The surface this binder covers is a leucine-rich patch on two target helices, edged by loops that add prolines, polar groups and an arginine. It belongs to indolepyruvate oxidoreductase from Candidatus Wirthbacteria. The binder is a 63-residue helical minibinder, and its first helix makes most of the contacts. All structures and binding effects described here are computed predictions, not laboratory measurements.

Target: MKYDIILAGVGGQGVLTIAAVLDRAAHAMGLYFKQCEVHGISQRGGAVKSHVRISSEQIASDLIPEGTADLIVSTEPLESLRYLSFLSPAGRVITSSTSFRNMANYPDETQLLAAIEALPRAVLLDGGALATQAGSLRSQNLVMLGALLPFVELDKDEVEKQIEALFTGKSETVRTANLKAFRLGYEASSAVK

Starting design: DSSPSYSRLNRFMYREVVAKLAEEYGSDNPLIREAQRLLREPEFTEEIATKLDEIIAKLAANR

Modelled complex:
């Protein structure tokens, strides 16, 4: 197996937590994992991109070549479009529809979402609503982790174990919201697969 | 009666979306050719962005 994933979002949305859970799950399953965070040029609280590579074979580079990514997974809808040049012809965008307006010229949401929906194989989820249903808006990153999992050959139960392990030191409220957010994202994405 | 126009996607983002649609529908598709022509205009105007939105919507409707 091999999965090349671009994780995208805005600073403060916990994009790297998605990568951390995937890392732990891949190691538990005896898989190779590489990750590289690439910050946008000169952005305070701005664009965040992470390259995530998971493989049953050794991985030579921590960077995904353009045109080869299997997934773009984004916690923010505008950020899902920044890295389309990385996506393979058969690849899929999976994104939250919940905007984080981090710039003065943020596009009109209707046209933004319509452009995303026009992309072949796109999955659009109301990540903010699902995170709120789970009990915390801060858990939207775990909604998106759940949403990507139907398209990646990682064991769902193992991923859940690693979420629990990563958040062992947090309050019960945080731990419960994160796990529920993951499950809600998984269910919502599975329904459209 | 139209709603006030806010920000639009910039030229770069339209170019990337159109490039993905060209992979799916083919570069010879008349809608793709028109979108690429609009993206080559020296000035990226609100009129061009509106036409690109219409093309993207037509392509999505043809799936």

In the starting model, binder residues L9, M13, V17 and K20 on helix 1 lay along the target's L78, L81, L84, L87 and L112. Helix 3 and the tail after it reached the target's A118, and R63 in that tail hydrogen-bonded through its side chain to the target's backbone.

## E24→V/R63→Q

This design changed helix 1 and the C-terminal tail together, and it underperformed the best design so far, here the starting one, by a wide margin in silico. E24 had rested on the target's P120 and formed a salt bridge with its R121; V24 kept only the proline. R63 had hydrogen-bonded to the backbone of the target's E117, A118 and L119, while Q63 held no steady contact. The pose also shifted. Losing charged contacts at both sites may explain the drop, but the two mutations were not separated. Neither was kept.

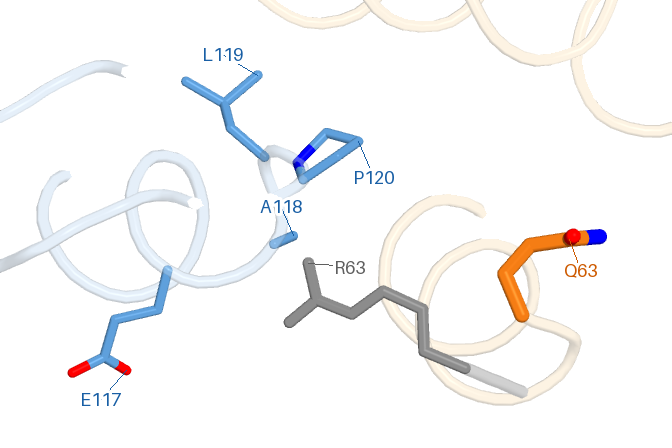
Close-up of R63→Q near target residues E117, A118, L119 and P120, with the old side chain in gray, the new one in orange and the target in blue. Dashes in these pictures mark polar contacts in a single prediction; the description keeps to bonds found in a majority of the models.

## V17→R/L21→F/E24→F

All three mutations fell on helix 1, and together they were predicted to be strongly deleterious, so the starting design remained the reference. V17 had sat against the target's L81, L21 had grazed A118 and P120, and E24 had paired with R121. The model found no reliable placement for the variant, so it shows no new contacts to interpret. A plausible inference is that a long, charged arginine suits a leucine-lined site poorly, though the phenylalanines may have contributed.

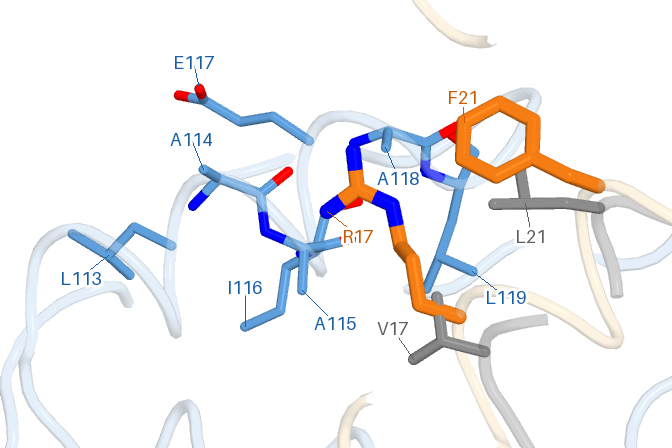
Close-up of V17→R and L21→F, with the variant laid onto the earlier design's pose, near target residues L113 to L119.

## Y6→R/I56→L

With one mutation near the start of helix 1 and one on helix 3, this design outperformed the best so far in silico and replaced it. Y6 had no steady target contact, and R6 only grazed N105. I56 had brushed the target's A115 and A118; L56 rested firmly on both. Elsewhere, L9 moved from the target's L81 to N105, F12 settled on R82, and E16 lost its hydrogen bond to the backbone of S85. Leucine's different branching may have suited the two small alanines better, but the pair was not tested apart.

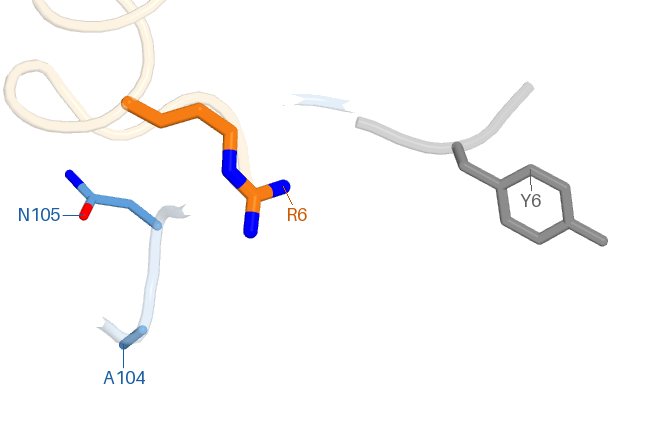
Close-up of Y6→R, with the old binder laid onto the new pose, near target residues A104 and N105.

## E16→N/K20→Y/E23→R

Three more helix 1 positions changed here, and the combination was predicted to be beneficial, making it the new best design so far. E16 had only grazed the target, whereas the N16 side chain hydrogen-bonded to the backbone of L81 and R82. K20 had lain on L84, L87 and L119; Y20 lay on L87 and S88, with hydrogen bonds to the backbone of S88 and P89 and to R121. R23 gained a hydrogen bond to the backbone of L87. Tyrosine can offer both an aromatic face and a polar hydroxyl, which may suit this mixed surface, but the gain belongs to the trio.

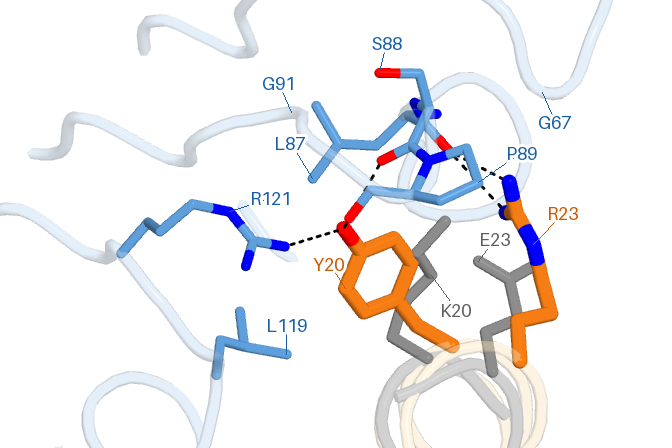
Close-up of K20→Y and E23→R near target residues G67, L87, S88, P89, G91, L119 and R121.

## S2→N/L9→E/I55→V

This set was predicted to be neutral against the best design so far, which stayed in place. Positions 2, in the leading loop, and 55, on helix 3, had no steady target contact before or after. On helix 1, L9 had rested on the target's N105, Y106 and P107, and E9 kept the first and last of these. The surroundings there are partly polar, which may be why a charged side chain was tolerated.

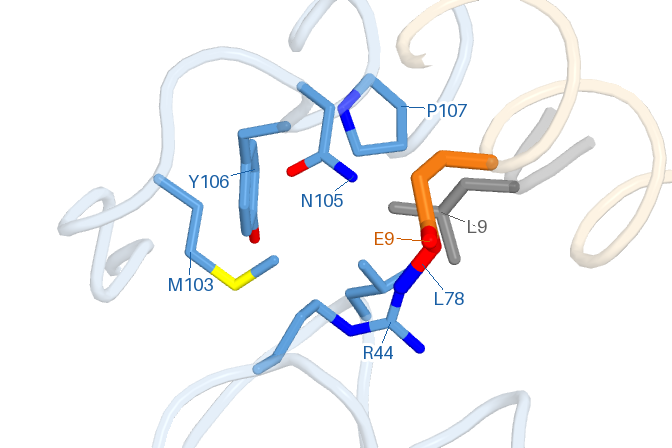
Close-up of L9→E near target residues R44, L78, M103, N105, Y106 and P107.

## L9→K/R23→Q/E24→W

Again on helix 1, these mutations left the prediction about level with the best design so far and were not carried forward. K9 kept only N105 of the three residues L9 had touched. Q23 lost the hydrogen bond to the backbone of L87 and merely brushed P89. W24 gave up the salt bridge with R121 but lay across P89, P120 and R121 and hydrogen-bonded to the backbone of P89. The tryptophan's broad aromatic surface may have offset the losses, though the mutations were not tested singly.

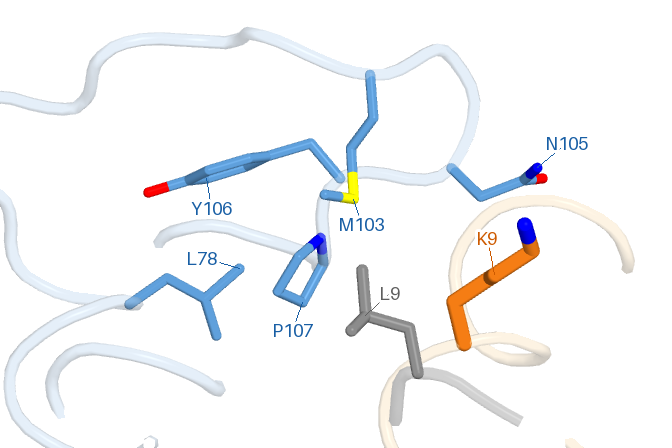
Close-up of L9→K near target residues L78, M103, N105, Y106 and P107.

## S5→E/F12→A/Y20→G

This helix 1 combination fared far worse than the best design so far, which was retained. S5 had rested on the target's N105, F12 on R82, and Y20 on L87 and S88 with its several hydrogen bonds. No dependable pose emerged for the variant. Glycine has no side chain and alanine only a methyl group, so lost contact surface is a likely reason, but the added charge at position 5 cannot be ruled out.

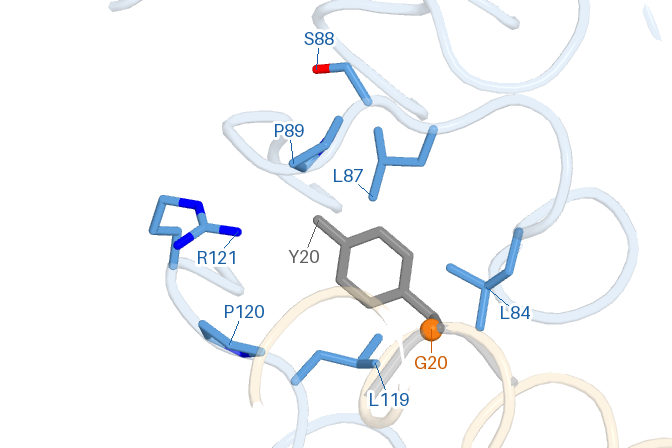
Close-up of Y20→G, with the variant laid onto the earlier design's pose, near target residues L84, L87, S88, P89, L119, P120 and R121.

## Y14→I

Tested alone on helix 1, this mutation was predicted to be strongly deleterious, and Y14 was kept. The tyrosine had only skimmed the target's Q111, and I14 held no steady contact. M13 left P107 and L112 for L78 and R82, and R63 lost its hydrogen bond to the backbone of A118. Such a small direct contact does not account for so large a drop; the tyrosine may matter more inside the binder than at the interface.

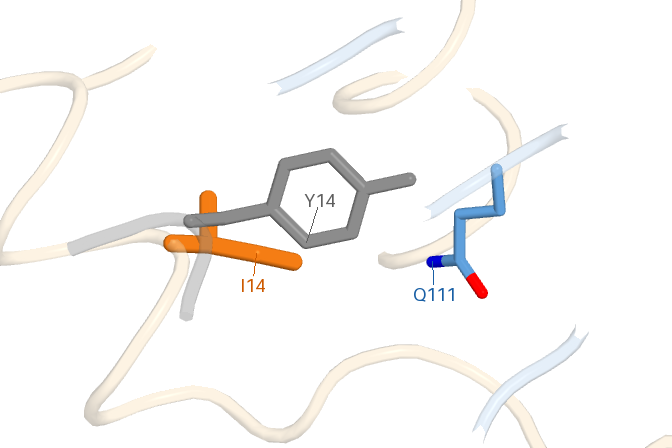
Close-up of Y14→I near target residue Q111.

## S5→I/N16→D/L56→I

Two helix 1 mutations joined a return to the starting isoleucine on helix 3, and the design underperformed the best so far by a large margin in silico. It was set aside. S5 had rested on N105, N16 had hydrogen-bonded to the backbone of L81 and R82, and L56 had covered A115 and A118. The variant had no trustworthy pose. Aspartate is close to asparagine in size but negatively charged, so charge may have hurt at position 16, although the other two changes could be responsible.

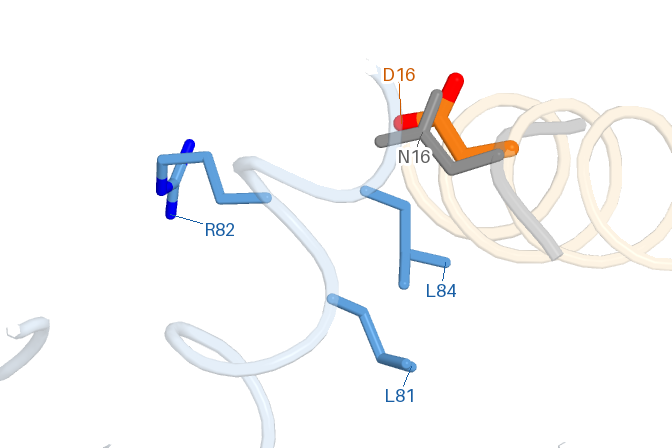
Close-up of N16→D near target residues L81, R82 and L84.

## N10→T

This single helix 1 mutation was predicted to be beneficial, and T10 joined the best design so far. Both the old asparagine and the new threonine only grazed the target's P107 and Q111. The contacts therefore do not explain the improvement.

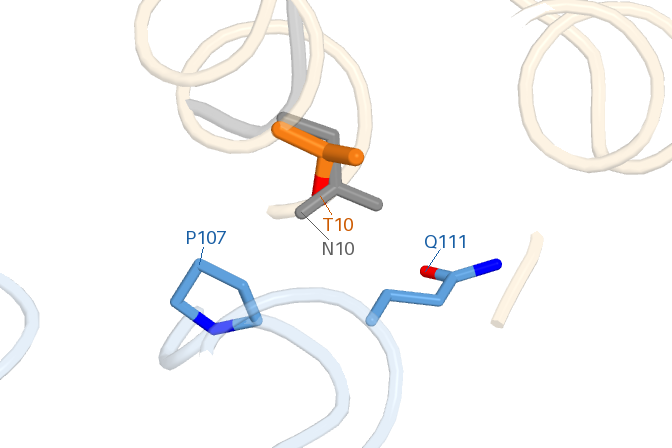
Close-up of N10→T near target residues P107 and Q111.

## E24→V/D53→S/A60→R

One helix 1 mutation and two on helix 3 outperformed the best design so far in silico, and all three were carried forward. E24 was by now resting only on P120, and V24 moved to P89. D53 had grazed Q111, a contact S53 lost. A60 had merely brushed A118, while R60 lay on E117 and A118 and formed a salt bridge with E117. Y20 also spread onto L84 and P89, losing its hydrogen bond to R121. The new pairing of opposite charges at position 60 is a likely contributor, but no single mutation can claim the gain.

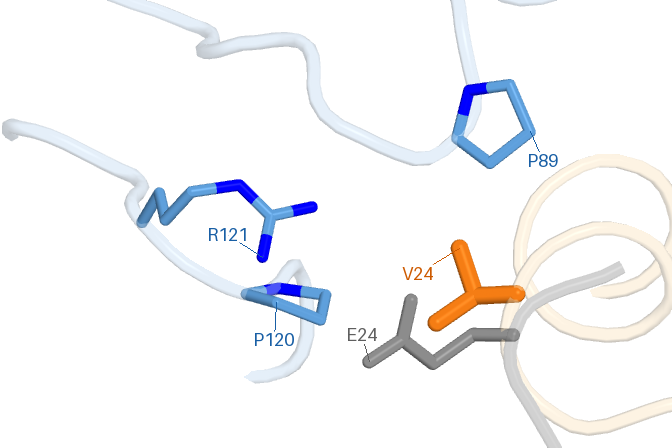
Close-up of E24→V near target residues P89, P120 and R121.

## S5→A/L9→E/I55→V

This combination was predicted to be neutral, leaving the best design so far unchanged. On helix 1, A5 stayed against N105, and E9 kept N105 and P107 while adding M103. Position 55 on helix 3 again had no steady contact. F12 lost R82, and N16 lost one of its backbone hydrogen bonds. Alanine is as compact as serine, which may be why position 5 accepted it.

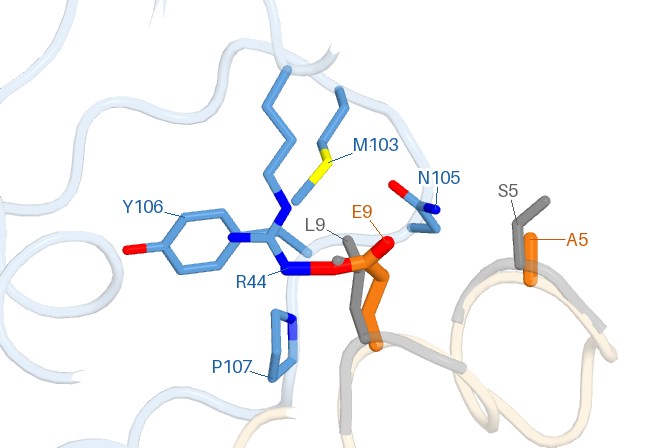
Close-up of L9→E and S5→A near target residues R44, M103, N105, Y106 and P107.

## K51→R

On helix 3, this lone mutation made no real difference in the predictions and was not adopted. Neither side chain had steady contact with the target. Both are long and positively charged, so a similar result is unsurprising.

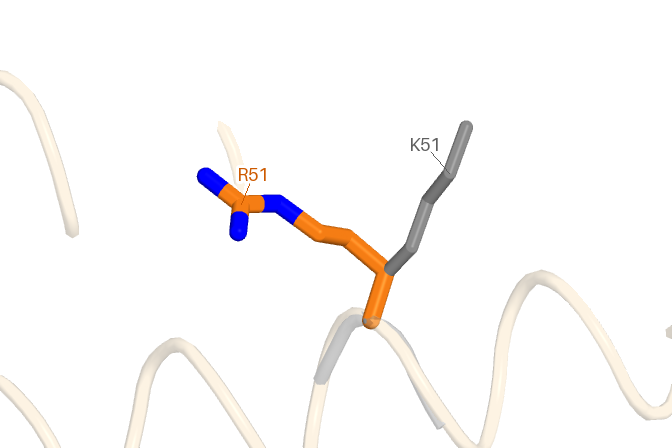
Close-up of K51→R, where no target residue is close enough to be drawn.

## R23→V

Also made alone, this helix 1 mutation was predicted to be neutral, and R23 stayed. The arginine had hydrogen-bonded to the backbone of L84 and L87. V23 lost those bonds but rested on P89, displacing V24 from it. New nonpolar contact may have compensated for the lost polar ones.

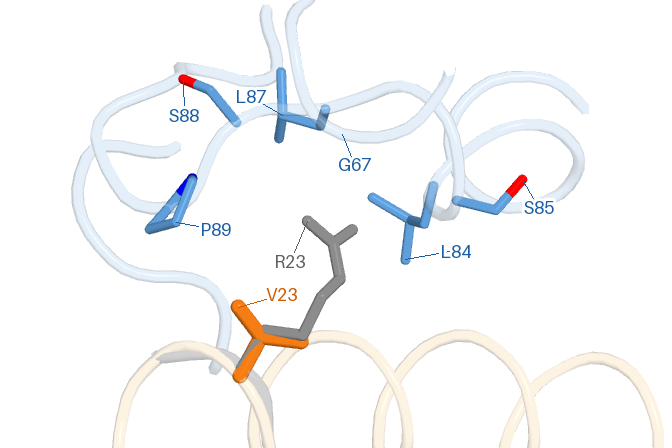
Close-up of R23→V near target residues G67, L84, S85, L87, S88 and P89.

## V17→Y/L21→Y/V24→Y

Three tyrosines on helix 1 were together predicted to be strongly deleterious, and none was kept. Y17 left L81 for A118 and L119, Y21 only skimmed A118 where L21 had rested on L119, and Y24 stayed on P89. N16 and R23 each lost a backbone hydrogen bond. Extra bulk at several neighboring sites may have disturbed the fit, but the trio does not show which site mattered most.

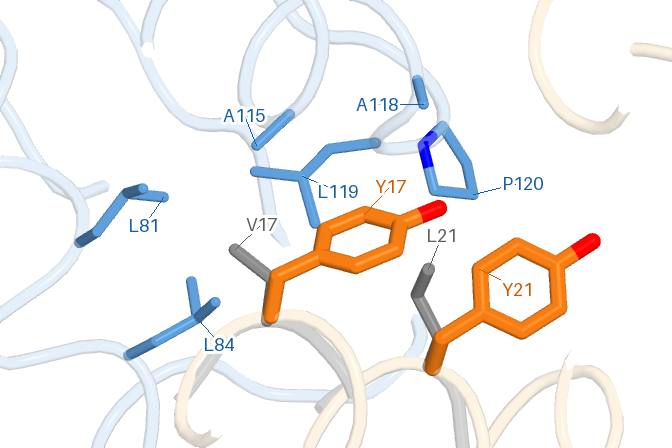
Close-up of V17→Y and L21→Y near target residues L81, L84, A115, A118, L119 and P120.

## The best design overall

The best design was the one that added V24, S53 and R60 to the earlier gains R6, L56, N16, Y20, R23 and T10. It was predicted to outperform the starting design by a large margin.

Final design: DSSPSRSRLTRFMYRNVVAYLARVYGSDNPLIREAQRLLREPEFTEEIATKLSEILAKLRANR

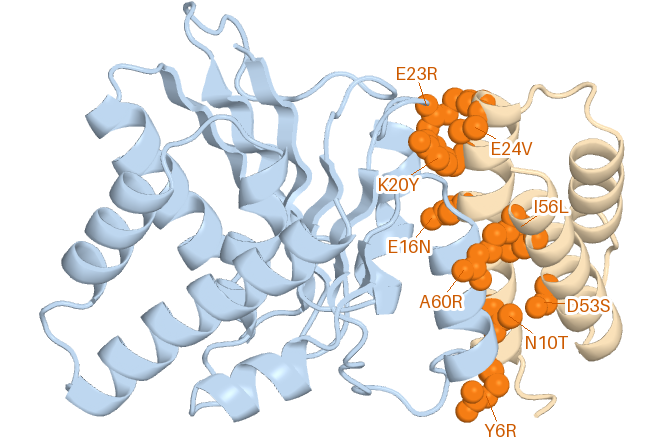
The whole final complex, with the target in pale blue, the binder in pale orange and the side chains that differ from the start as orange spheres.

## What this target wants from a binder

The predictions favor a helix 1 that lays compact nonpolar side chains along the target's leucines, with V17 on L81 and L21 on L119. Larger replacements at these two positions appeared only in designs that fell sharply, always in company. M13 spans the same leucine patch and was never varied. Position 20 seems to favor tyrosine, which can cover L84, L87 and P89 while bonding to the loop's backbone, and N16 looks preferable to a negatively charged residue there.

On helix 3, L56 fits the target's alanines, and R60 can pair with E117. Keeping R63 at the tail also looks prudent, since its one replacement came in a much weaker design. These preferences rest on combined mutations. The single mutations give firmer guidance: keep Y14, prefer T10, and treat positions 23 and 51 as flexible.

Position 9 accepted glutamate or lysine without clear gain or loss. Position 5 is best kept small, as alanine was tolerated while glutamate and isoleucine appeared only in failing combinations. Position 24 depends on context, because valine appeared in both a weaker and a stronger design. The main things to avoid are charge or bulk against the leucine patch, and stripping away the side chains at positions 12 and 20.